Designing a minibinder against huntingtin

Huntingtin target segment: KKEGPANKKERISYCQTIAETIISSNSFRNSSDFPKFLGIAVETFLLCCDDTEADVRMVADECLNKVIKALMDTHVARLQLELYKEIKKNGA

Starting binder, 88 residues: SNEILEILEQFFVILLIAQADEELAKKFGTMSLEEIMAFIRRKVAGNERARRILEKLLSMSGEELQAVGKGESPASEELKELIRVIKQ

Backbone model:
């Protein structure tokens, strides 16, 4: 496993591909249990928003916004509750 | 830094499992990432092939894991085997 500036590109790629994977799976995204699992995803992206590398922070912010937007139409009430719980913990 | 890359790798593998199996997705939704990884490692501890599959997936790039999730990788069948072992 690689770290720091040397693996910045890999951290960026993970953020982008994770977000794309979440967004592209209609059956998973529409599951009634998905909003709770999404809490883990939000927490993970928020952690990346504190990354030492500015490029990683910027991409993590973009990925978080994309995931939230894509899910709002499907799970608005449940998503709001789960995101509130996770965002409150990080102050973001 | 070290922890962020590892967390991203772990979460992506967990995400693929949750997308492939609804029962595990429901279970994982009640757990932290650390709890999920500990659960998976415990379930595969007695199965050397399953342990190797898990570590292989954890070493893959984001693009490779994306292909696994789409069923477009040789590792896609290994993911199914890993899930079977986890659920036993």
């Amino acid at each position: 496993k690689k770290e720091g500036p040397a693996n910045k590109k890999e951290r960026i790629s993970y953020c982008q591909t994770i977000a794309e994977t979440i967004i592209s799976s209609n059956s998973f995204r529409n599951s009634s249990d998905f909003p709770k699992f999404l809490g883990i995803a939000v927490e993970t992206f928020l952690l990346c928003c504190d990354d030492t590398e500015a490029d990683v922070r910027m991409v993590a912010d973009e990925c978080l916004n994309k995931v939230i937007k894509a899910l709002m139409d499907t799970h608005v009430a449940r998503l709001q509750l789960e995101l509130y719980k996770e965002i409150k913990k990080n102050g973001a | 830094s070290n922890e962020i890359l590892e967390i991203l790798e772990q979460f992506f593998v967990i995400l693929l499992i949750a997308q492939a199996d609804e029962e595990l997705a429901k279970k994982f939704g009640t757990m932290s990432l650390e709890e999920i990884m500990a659960f998976i490692r415990r379930k595969v501890a007695g199965n050397e092939r399953a342990r190797r599959i898990l570590e292989k997936l954890l070493s893959m790039s984001g693009e490779e894991l994306q292909a696994v999730g789409k069923g477009e990788s040789p590792a896609s069948e290994e993911l199914k085997e890993l899930i079977r072992v986890i659920k036993q």

The site is a mostly helical surface. Target residues I18, I22, F28, F37, I40 and A41 form a hydrophobic patch, with Y14 and the polar S13, T17, T21 and D33 around it. The starting binder lays its first helix across this surface, while its second helix reaches target D33 and F37 and its fifth makes hydrogen bonds to target S13 and E20. All structures and binding effects described here are computed, not measured.

Each variant is made from the current lead and compared with it, beginning with the starting binder. Changes always refer to binder positions.

F11L shrinks a first-helix phenylalanine that rests against target I18, F37, I40 and A41. Does the F11L variant hold on to the target more tightly? Seemingly not; its predicted grip loosens greatly, and the change is dropped. No reliable bound structure emerges, so there are no new contacts to inspect. Leucine is still hydrophobic, which suggests that this patch also needs the reach or flat shape of a ring.

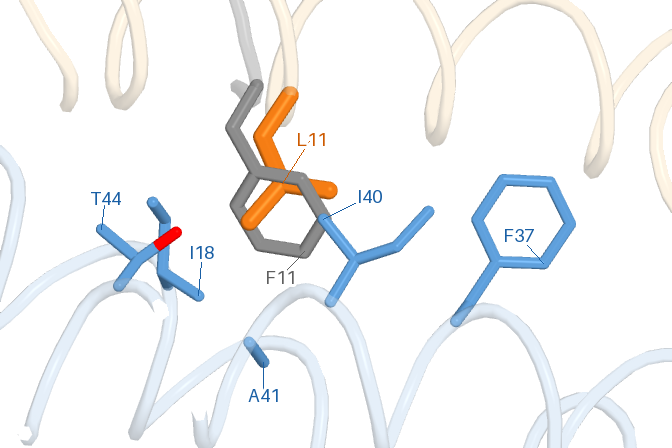
F11L is shown with the old side chain in gray, the new one in orange, and target I18, F37, I40, A41 and T44 in blue. Throughout, dashed lines are the polar contacts of just the one model drawn; the text goes by what most predictions agree on, which may be fewer bonds.

L15F enlarges a leucine one turn along the helix, nestled among target T21, I22, F28 and F37. Is the L15F variant predicted to bind more strongly? No, it appears to bind far more weakly, and L15 stays. The variant cannot be placed on the target with confidence. A rigid ring may be awkward in the space that leucine occupies.

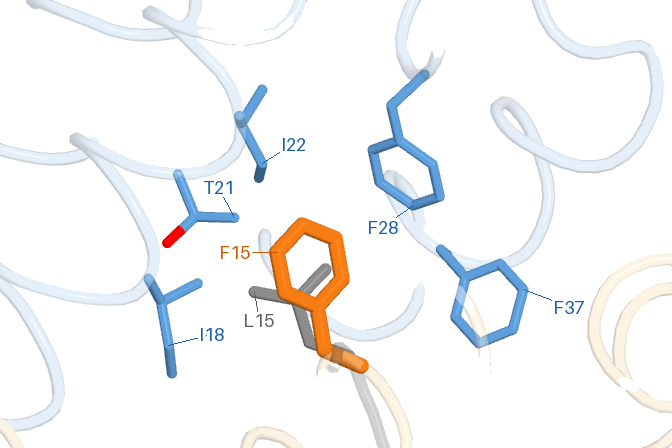
L15F is shown among target I18, T21, I22, F28 and F37.

F12A removes a first-helix ring that lies against target Y14, T17, I18 and T21. Is F12A harmful or helpful? Helpful, according to the prediction, and this variant becomes the current lead. Alanine only grazes target Y14 and I18, but the fifth helix gains hydrogen bonds, from the backbone of binder G62 to target S13 and T17 and from binder Q66 to target T17. Meanwhile, binder I4 leaves target R11 and D51, and binder Q19 loses its bond to the backbone of target T21. Removing the ring plausibly lets the fifth helix settle closer, outweighing those losses.

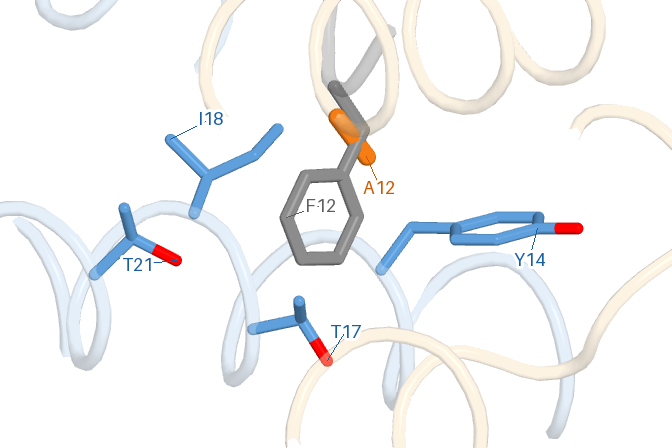
F12A is shown beside target Y14, T17, I18 and T21.

S76D puts a negative charge in the sixth helix, where serine makes no lasting contact with the target. How does S76D rate as a change to binding? Neutral, most likely: predicted binding is about the same, and the change is not kept. Aspartate also stays clear of the target, so its charge probably has little to act on.

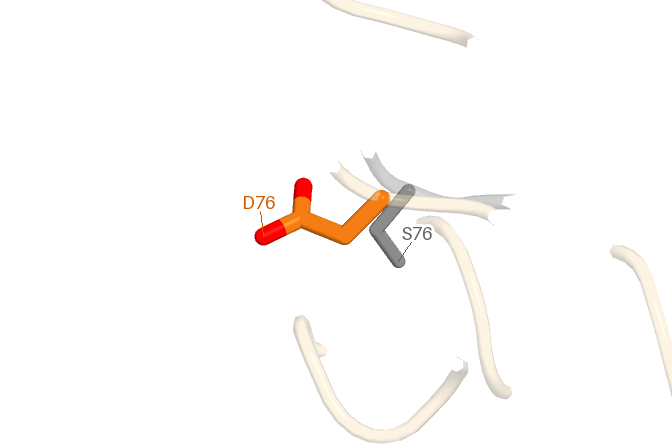
S76D is shown with no target residue near enough to draw.

L15R replaces a leucine that, in the current lead, touches target I18, F28 and F37. Is L15R bad news for binding? Yes, predicted binding suffers badly, and leucine is retained. No dependable complex is found. The likely difficulty is burying a long, charged side chain among nonpolar groups that cannot make up for the water it loses.

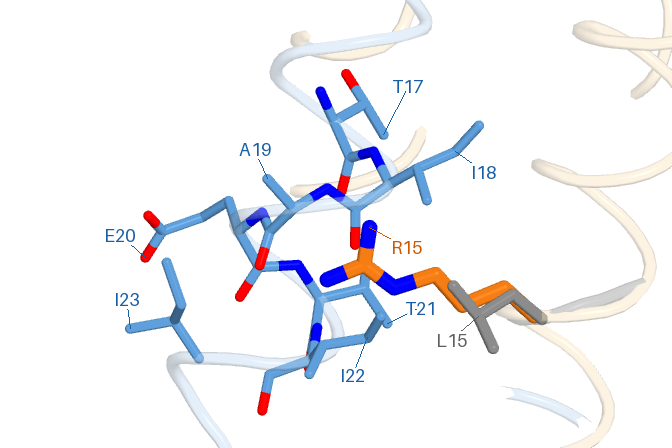
L15R is overlaid on the earlier design's pose, near target T17, I18, T21 and I22.

E22R reverses the charge of a second-helix glutamate that has no steady partner on the target. Should E22R be considered a gain-of-binding variant? No, the computed effect is neutral, and the current lead stands. Arginine just brushes target D33. The charges are complementary, but such a glancing contact is probably worth little.

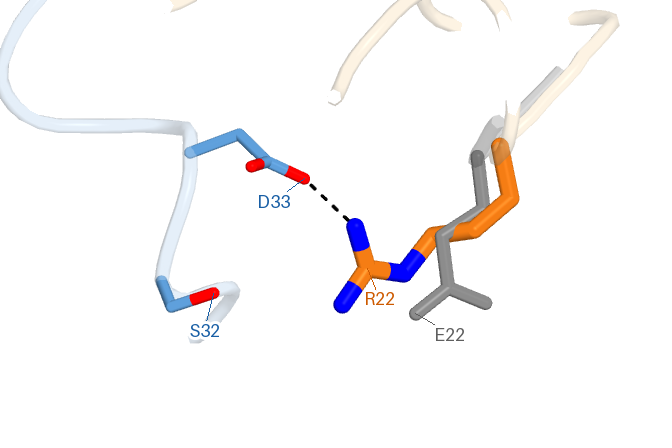
E22R is shown near target S32 and D33.

F11M swaps the ring against target I18, F37, I40 and A41 for a flexible, sulfur-containing chain. Does the F11M variant hold on more tightly? Seemingly not; its modelled grip is much looser, so F11 remains. As with leucine here, the way it would sit on the target is uncertain. Methionine has length and hydrophobicity, which points to the broad, rigid ring as the missing feature.

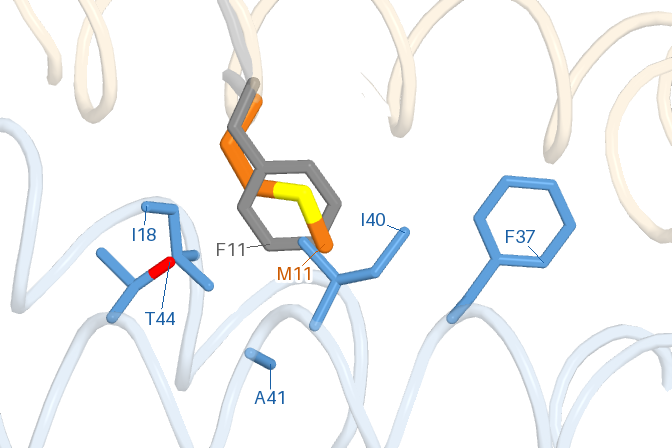
F11M is shown with target I18, F37, I40, A41 and T44.

L15F comes up again, now in a binder carrying F12A, where the leucine meets target I18, F28 and F37. Is this variant predicted to bind more strongly? No, it appears to bind more weakly and is set aside. The ring keeps leucine's partners and adds target T21, I22, I40 and A41. However, binder F11 loses target I18 and F37, and binder L8 loses target T44. The larger residue seems to win its contacts by displacing its neighbors.

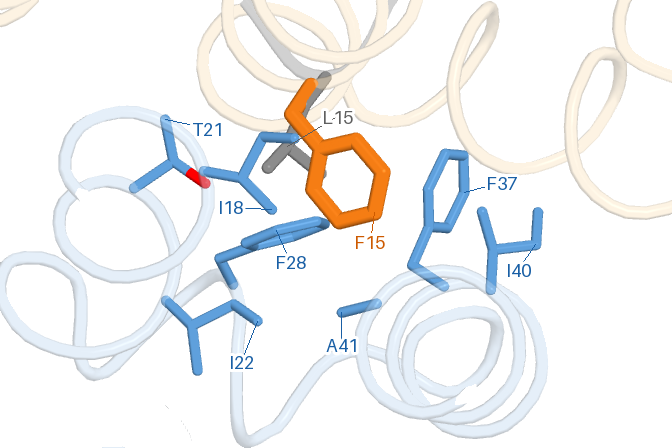
L15F is shown among target I18, T21, I22, F28, F37, I40 and A41.

L15S puts a small polar residue in place of that same leucine, against target I18, F28 and F37. Is L15S harmful or helpful? Very harmful, by the prediction, and it is discarded. No convincing bound arrangement results. Serine presumably leaves a gap in the hydrophobic contact and brings a hydroxyl that these nonpolar side chains cannot satisfy.

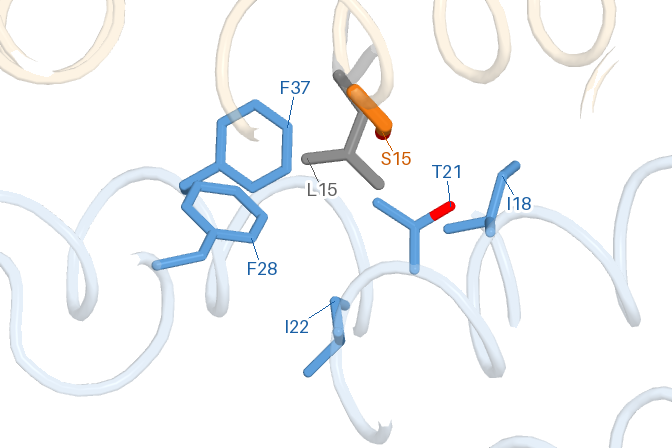
L15S is shown with target I18, T21, I22, F28 and F37.

Q19W places a bulky aromatic group near the end of the first helix, where glutamine leans on target T21. How does Q19W rate as a change to binding? Harmful, most likely, with a large predicted loss, so Q19 stays. Tryptophan keeps target T21 and also reaches S25 and F28. These contacts do not explain the loss, though the large ring may be hard to accommodate.

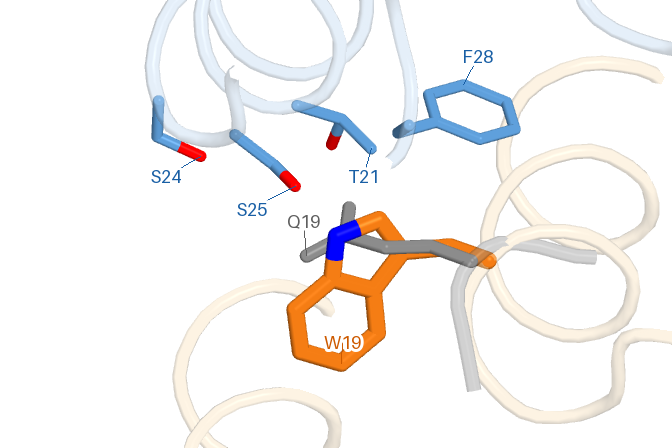
Q19W is shown beside target T21, S24, S25 and F28.

K26N shortens and neutralizes a second-helix lysine lying against target D33. Is K26N bad news for binding? Yes, computed binding suffers, and the lysine is kept. Asparagine still touches target D33, so contact alone does not account for the difference. Lysine's positive charge may attract the aspartate even without a defined salt bridge.

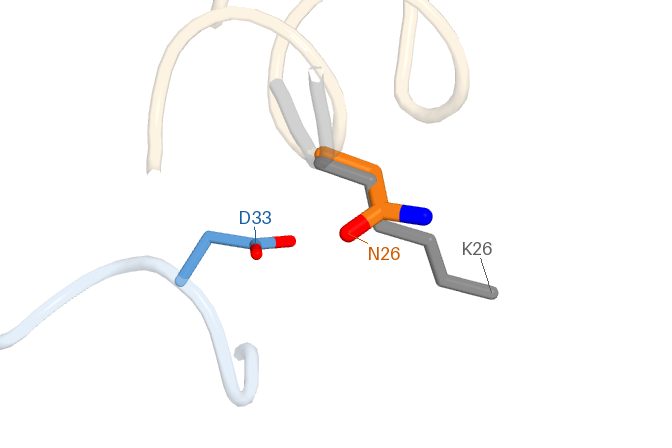
K26N is shown next to target D33.

L8Q introduces an amide where a first-helix leucine sits among target R11, Y14, C15, T44 and C48. Should L8Q be considered a gain-of-binding variant? No, it is predicted to lose binding and is not adopted. Glutamine stays against target R11 and Y14 and forms a hydrogen bond to the R11 backbone, but gives up C15, T44 and C48. The new bond apparently does not repay the lost packing.

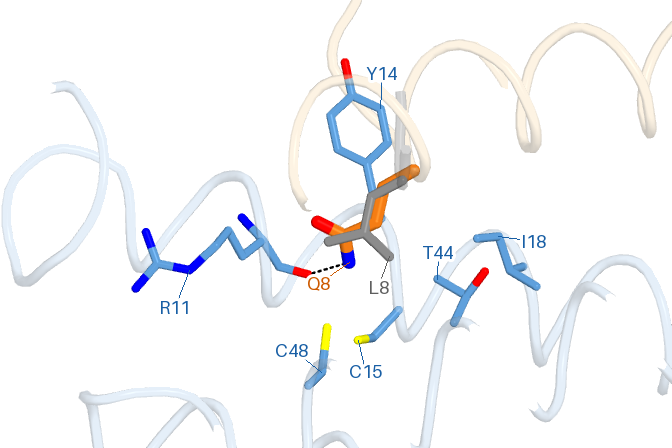
L8Q is shown among target R11, Y14, C15, I18, T44 and C48.

A25I enlarges a second-helix alanine that only skims target D33 and F37. Does the A25I variant hold on more tightly? Seemingly yes, and by a large predicted margin, so the current lead now carries F12A/A25I. Isoleucine fits against target F28, S31 and D33, although binder F11 loses its contact with target F37. The branched side chain probably fills unused space and extends the hydrophobic interface around target F28.

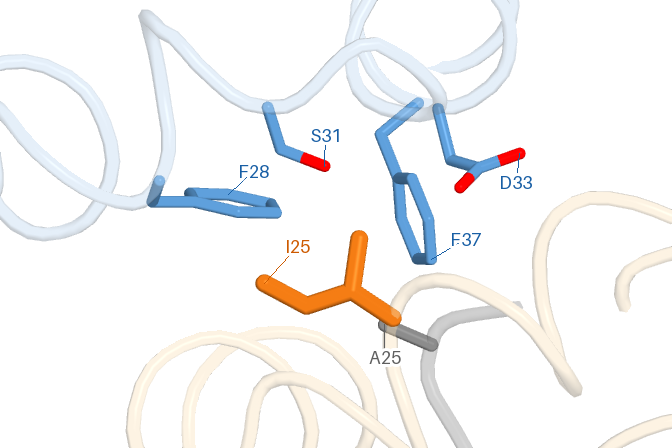
A25I is shown with target F28, S31, D33 and F37.

A12Y puts a hydroxyl-bearing ring where alanine now lightly touches target Y14, T17 and I18. Is the A12Y variant predicted to bind more strongly? No, it appears to bind more weakly, and A12 is retained. Tyrosine presses against target Y14, T17, I18 and T21, with hydrogen bonds to T21 and the T17 backbone. Binder L8 also gains target C15, and binder Q66 bonds to target E20. Against this, binder L15 loses target I18, binder Q19 loses target T21, and the backbone bond from binder G62 to target S13 disappears. As with phenylalanine, a ring here seems to hinder the seating of the surrounding interface.

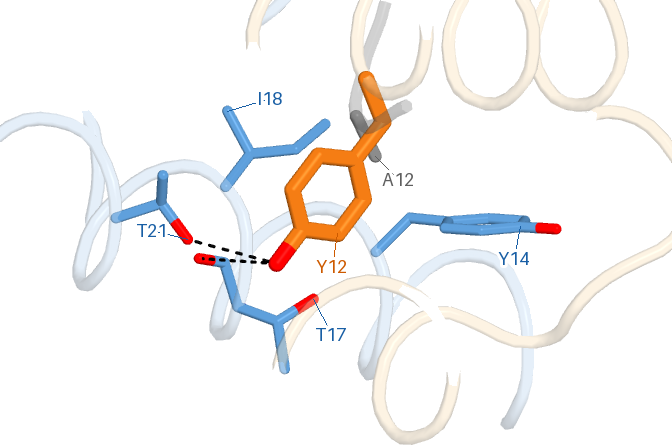
A12Y is shown beside target Y14, T17, I18 and T21.

Q19I substitutes a branched hydrophobic residue for the glutamine that now touches target T21 and F28. Is Q19I harmful or helpful? Neither, apparently: modelled binding is comparable, and the current lead is unchanged. Isoleucine keeps the same partners, while binder F11 regains target F37 and binder Q66 loses target E20. Taken with the tryptophan result, this suggests that size matters more than polarity here.

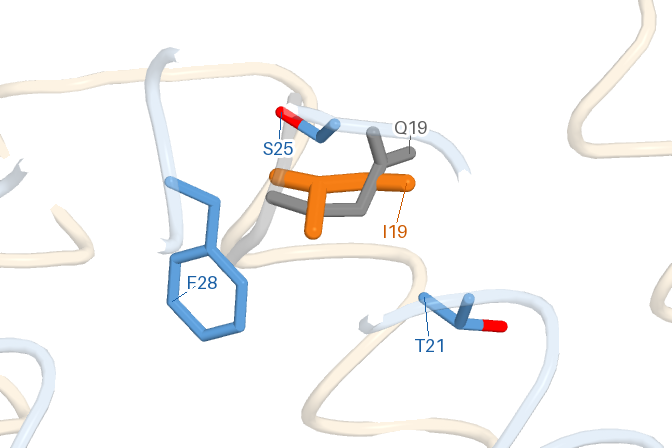
Q19I is shown near target T21, S25 and F28.

I86L exchanges isoleucine for its isomer at a sixth-helix position with no persistent target contact. How does I86L rate as a change to binding? Neutral in the prediction, and it is not carried forward. Leucine does not engage the target either, and so mild a swap probably leaves the binder's fold undisturbed.

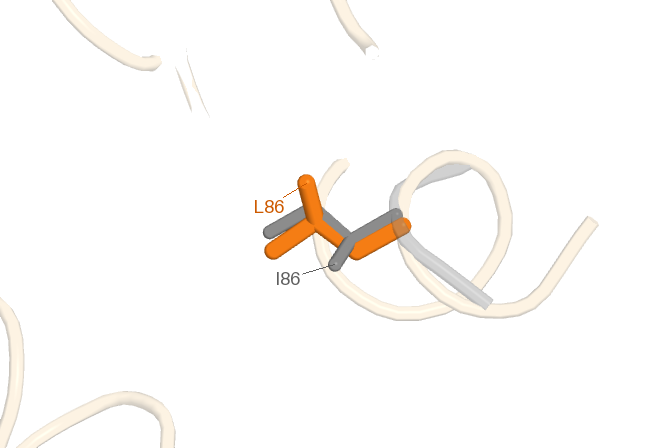
I86L is shown with no target residue within drawing distance.

L15H sets a polar ring where leucine contacts target I18, F28 and F37. Is L15H bad news for binding? Yes, predicted binding falls sharply, and L15 stays in place. There is no trustworthy structure of the complex to examine. Histidine may combine the awkward shape of phenylalanine with the burial penalty suspected for serine and arginine.

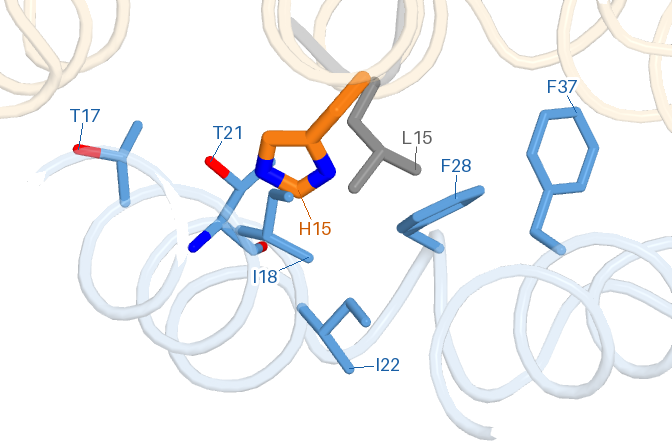
L15H is overlaid on the earlier design's pose, with target T17, I18, T21, I22, F28 and F37.

F11Y adds a hydroxyl to the ring that currently rests on target I18, I40 and A41. Should F11Y be considered a gain-of-binding variant? No, it is expected to lose binding, and phenylalanine is kept. Tyrosine holds those contacts, adds target F37 and forms a hydrogen bond to its backbone, while binder I4 loses target L47. Keeping the ring seems to preserve the basic fit, but the hydroxyl may be costly to bury or may nudge the helix.

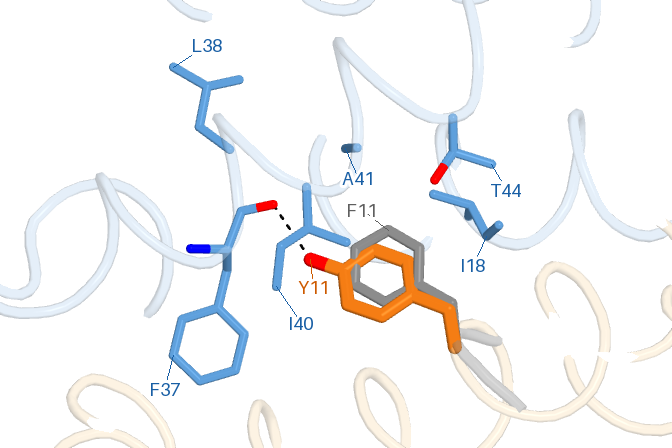
F11Y is shown among target I18, F37, L38, I40, A41 and T44.

E9Q removes the charge from a first-helix glutamate lying along target Y14. Does the E9Q variant hold on more tightly? Seemingly not; its predicted grip stays similar, and E9 remains. Glutamine keeps the contact with target Y14 and adds a hydrogen bond to it. That bond may merely replace one that water would otherwise provide.

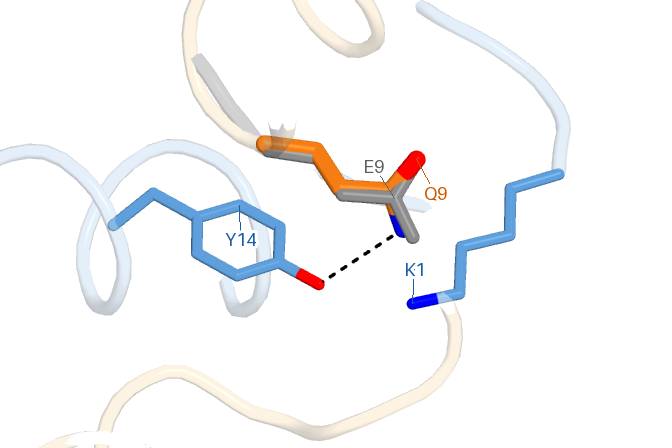
E9Q is shown with target K1 and Y14.

The best design overall is F12A/A25I. It has a confidently modelled interface and is predicted to bind far better than the starting binder.

Final sequence: SNEILEILEQFAVILLIAQADEELIKKFGTMSLEEIMAFIRRKVAGNERARRILEKLLSMSGEELQAVGKGESPASEELKELIRVIKQ

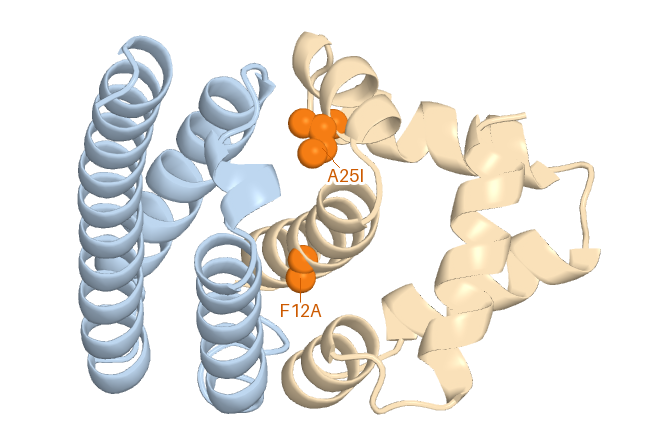
The whole final complex is shown with the target in pale blue, the binder in pale orange, and the side chains changed by F12A/A25I as orange spheres.

Against this target, the predictions favor a first helix with a closely fitted hydrophobic face. Binder position 11 does best with phenylalanine against target I18, I40 and A41; leucine and methionine cost a great deal, and even tyrosine falls short. Position 15 favors leucine against target I18, F28 and F37 over every aromatic, polar or charged replacement tried. Position 8 prefers leucine to glutamine beside target Y14, T44 and C48.

Around that core, the preferred size depends on the available room. A small residue at binder position 12 appears to let the fifth helix form hydrogen bonds with target S13 and T17, whereas position 25 benefits from isoleucine reaching target F28, S31 and D33. Lysine is favored over asparagine at position 26, opposite target D33. Position 19 accepts glutamine or isoleucine, and the changes tried at 9, 22, 76 and 86 make little predicted difference.

The predictions argue against aromatic rings at binder positions 12, 15 and 19, and against polar groups in the hydrophobic core. They also favor judging a change by the whole interface, since a side chain can gain contacts of its own while its neighbors lose theirs.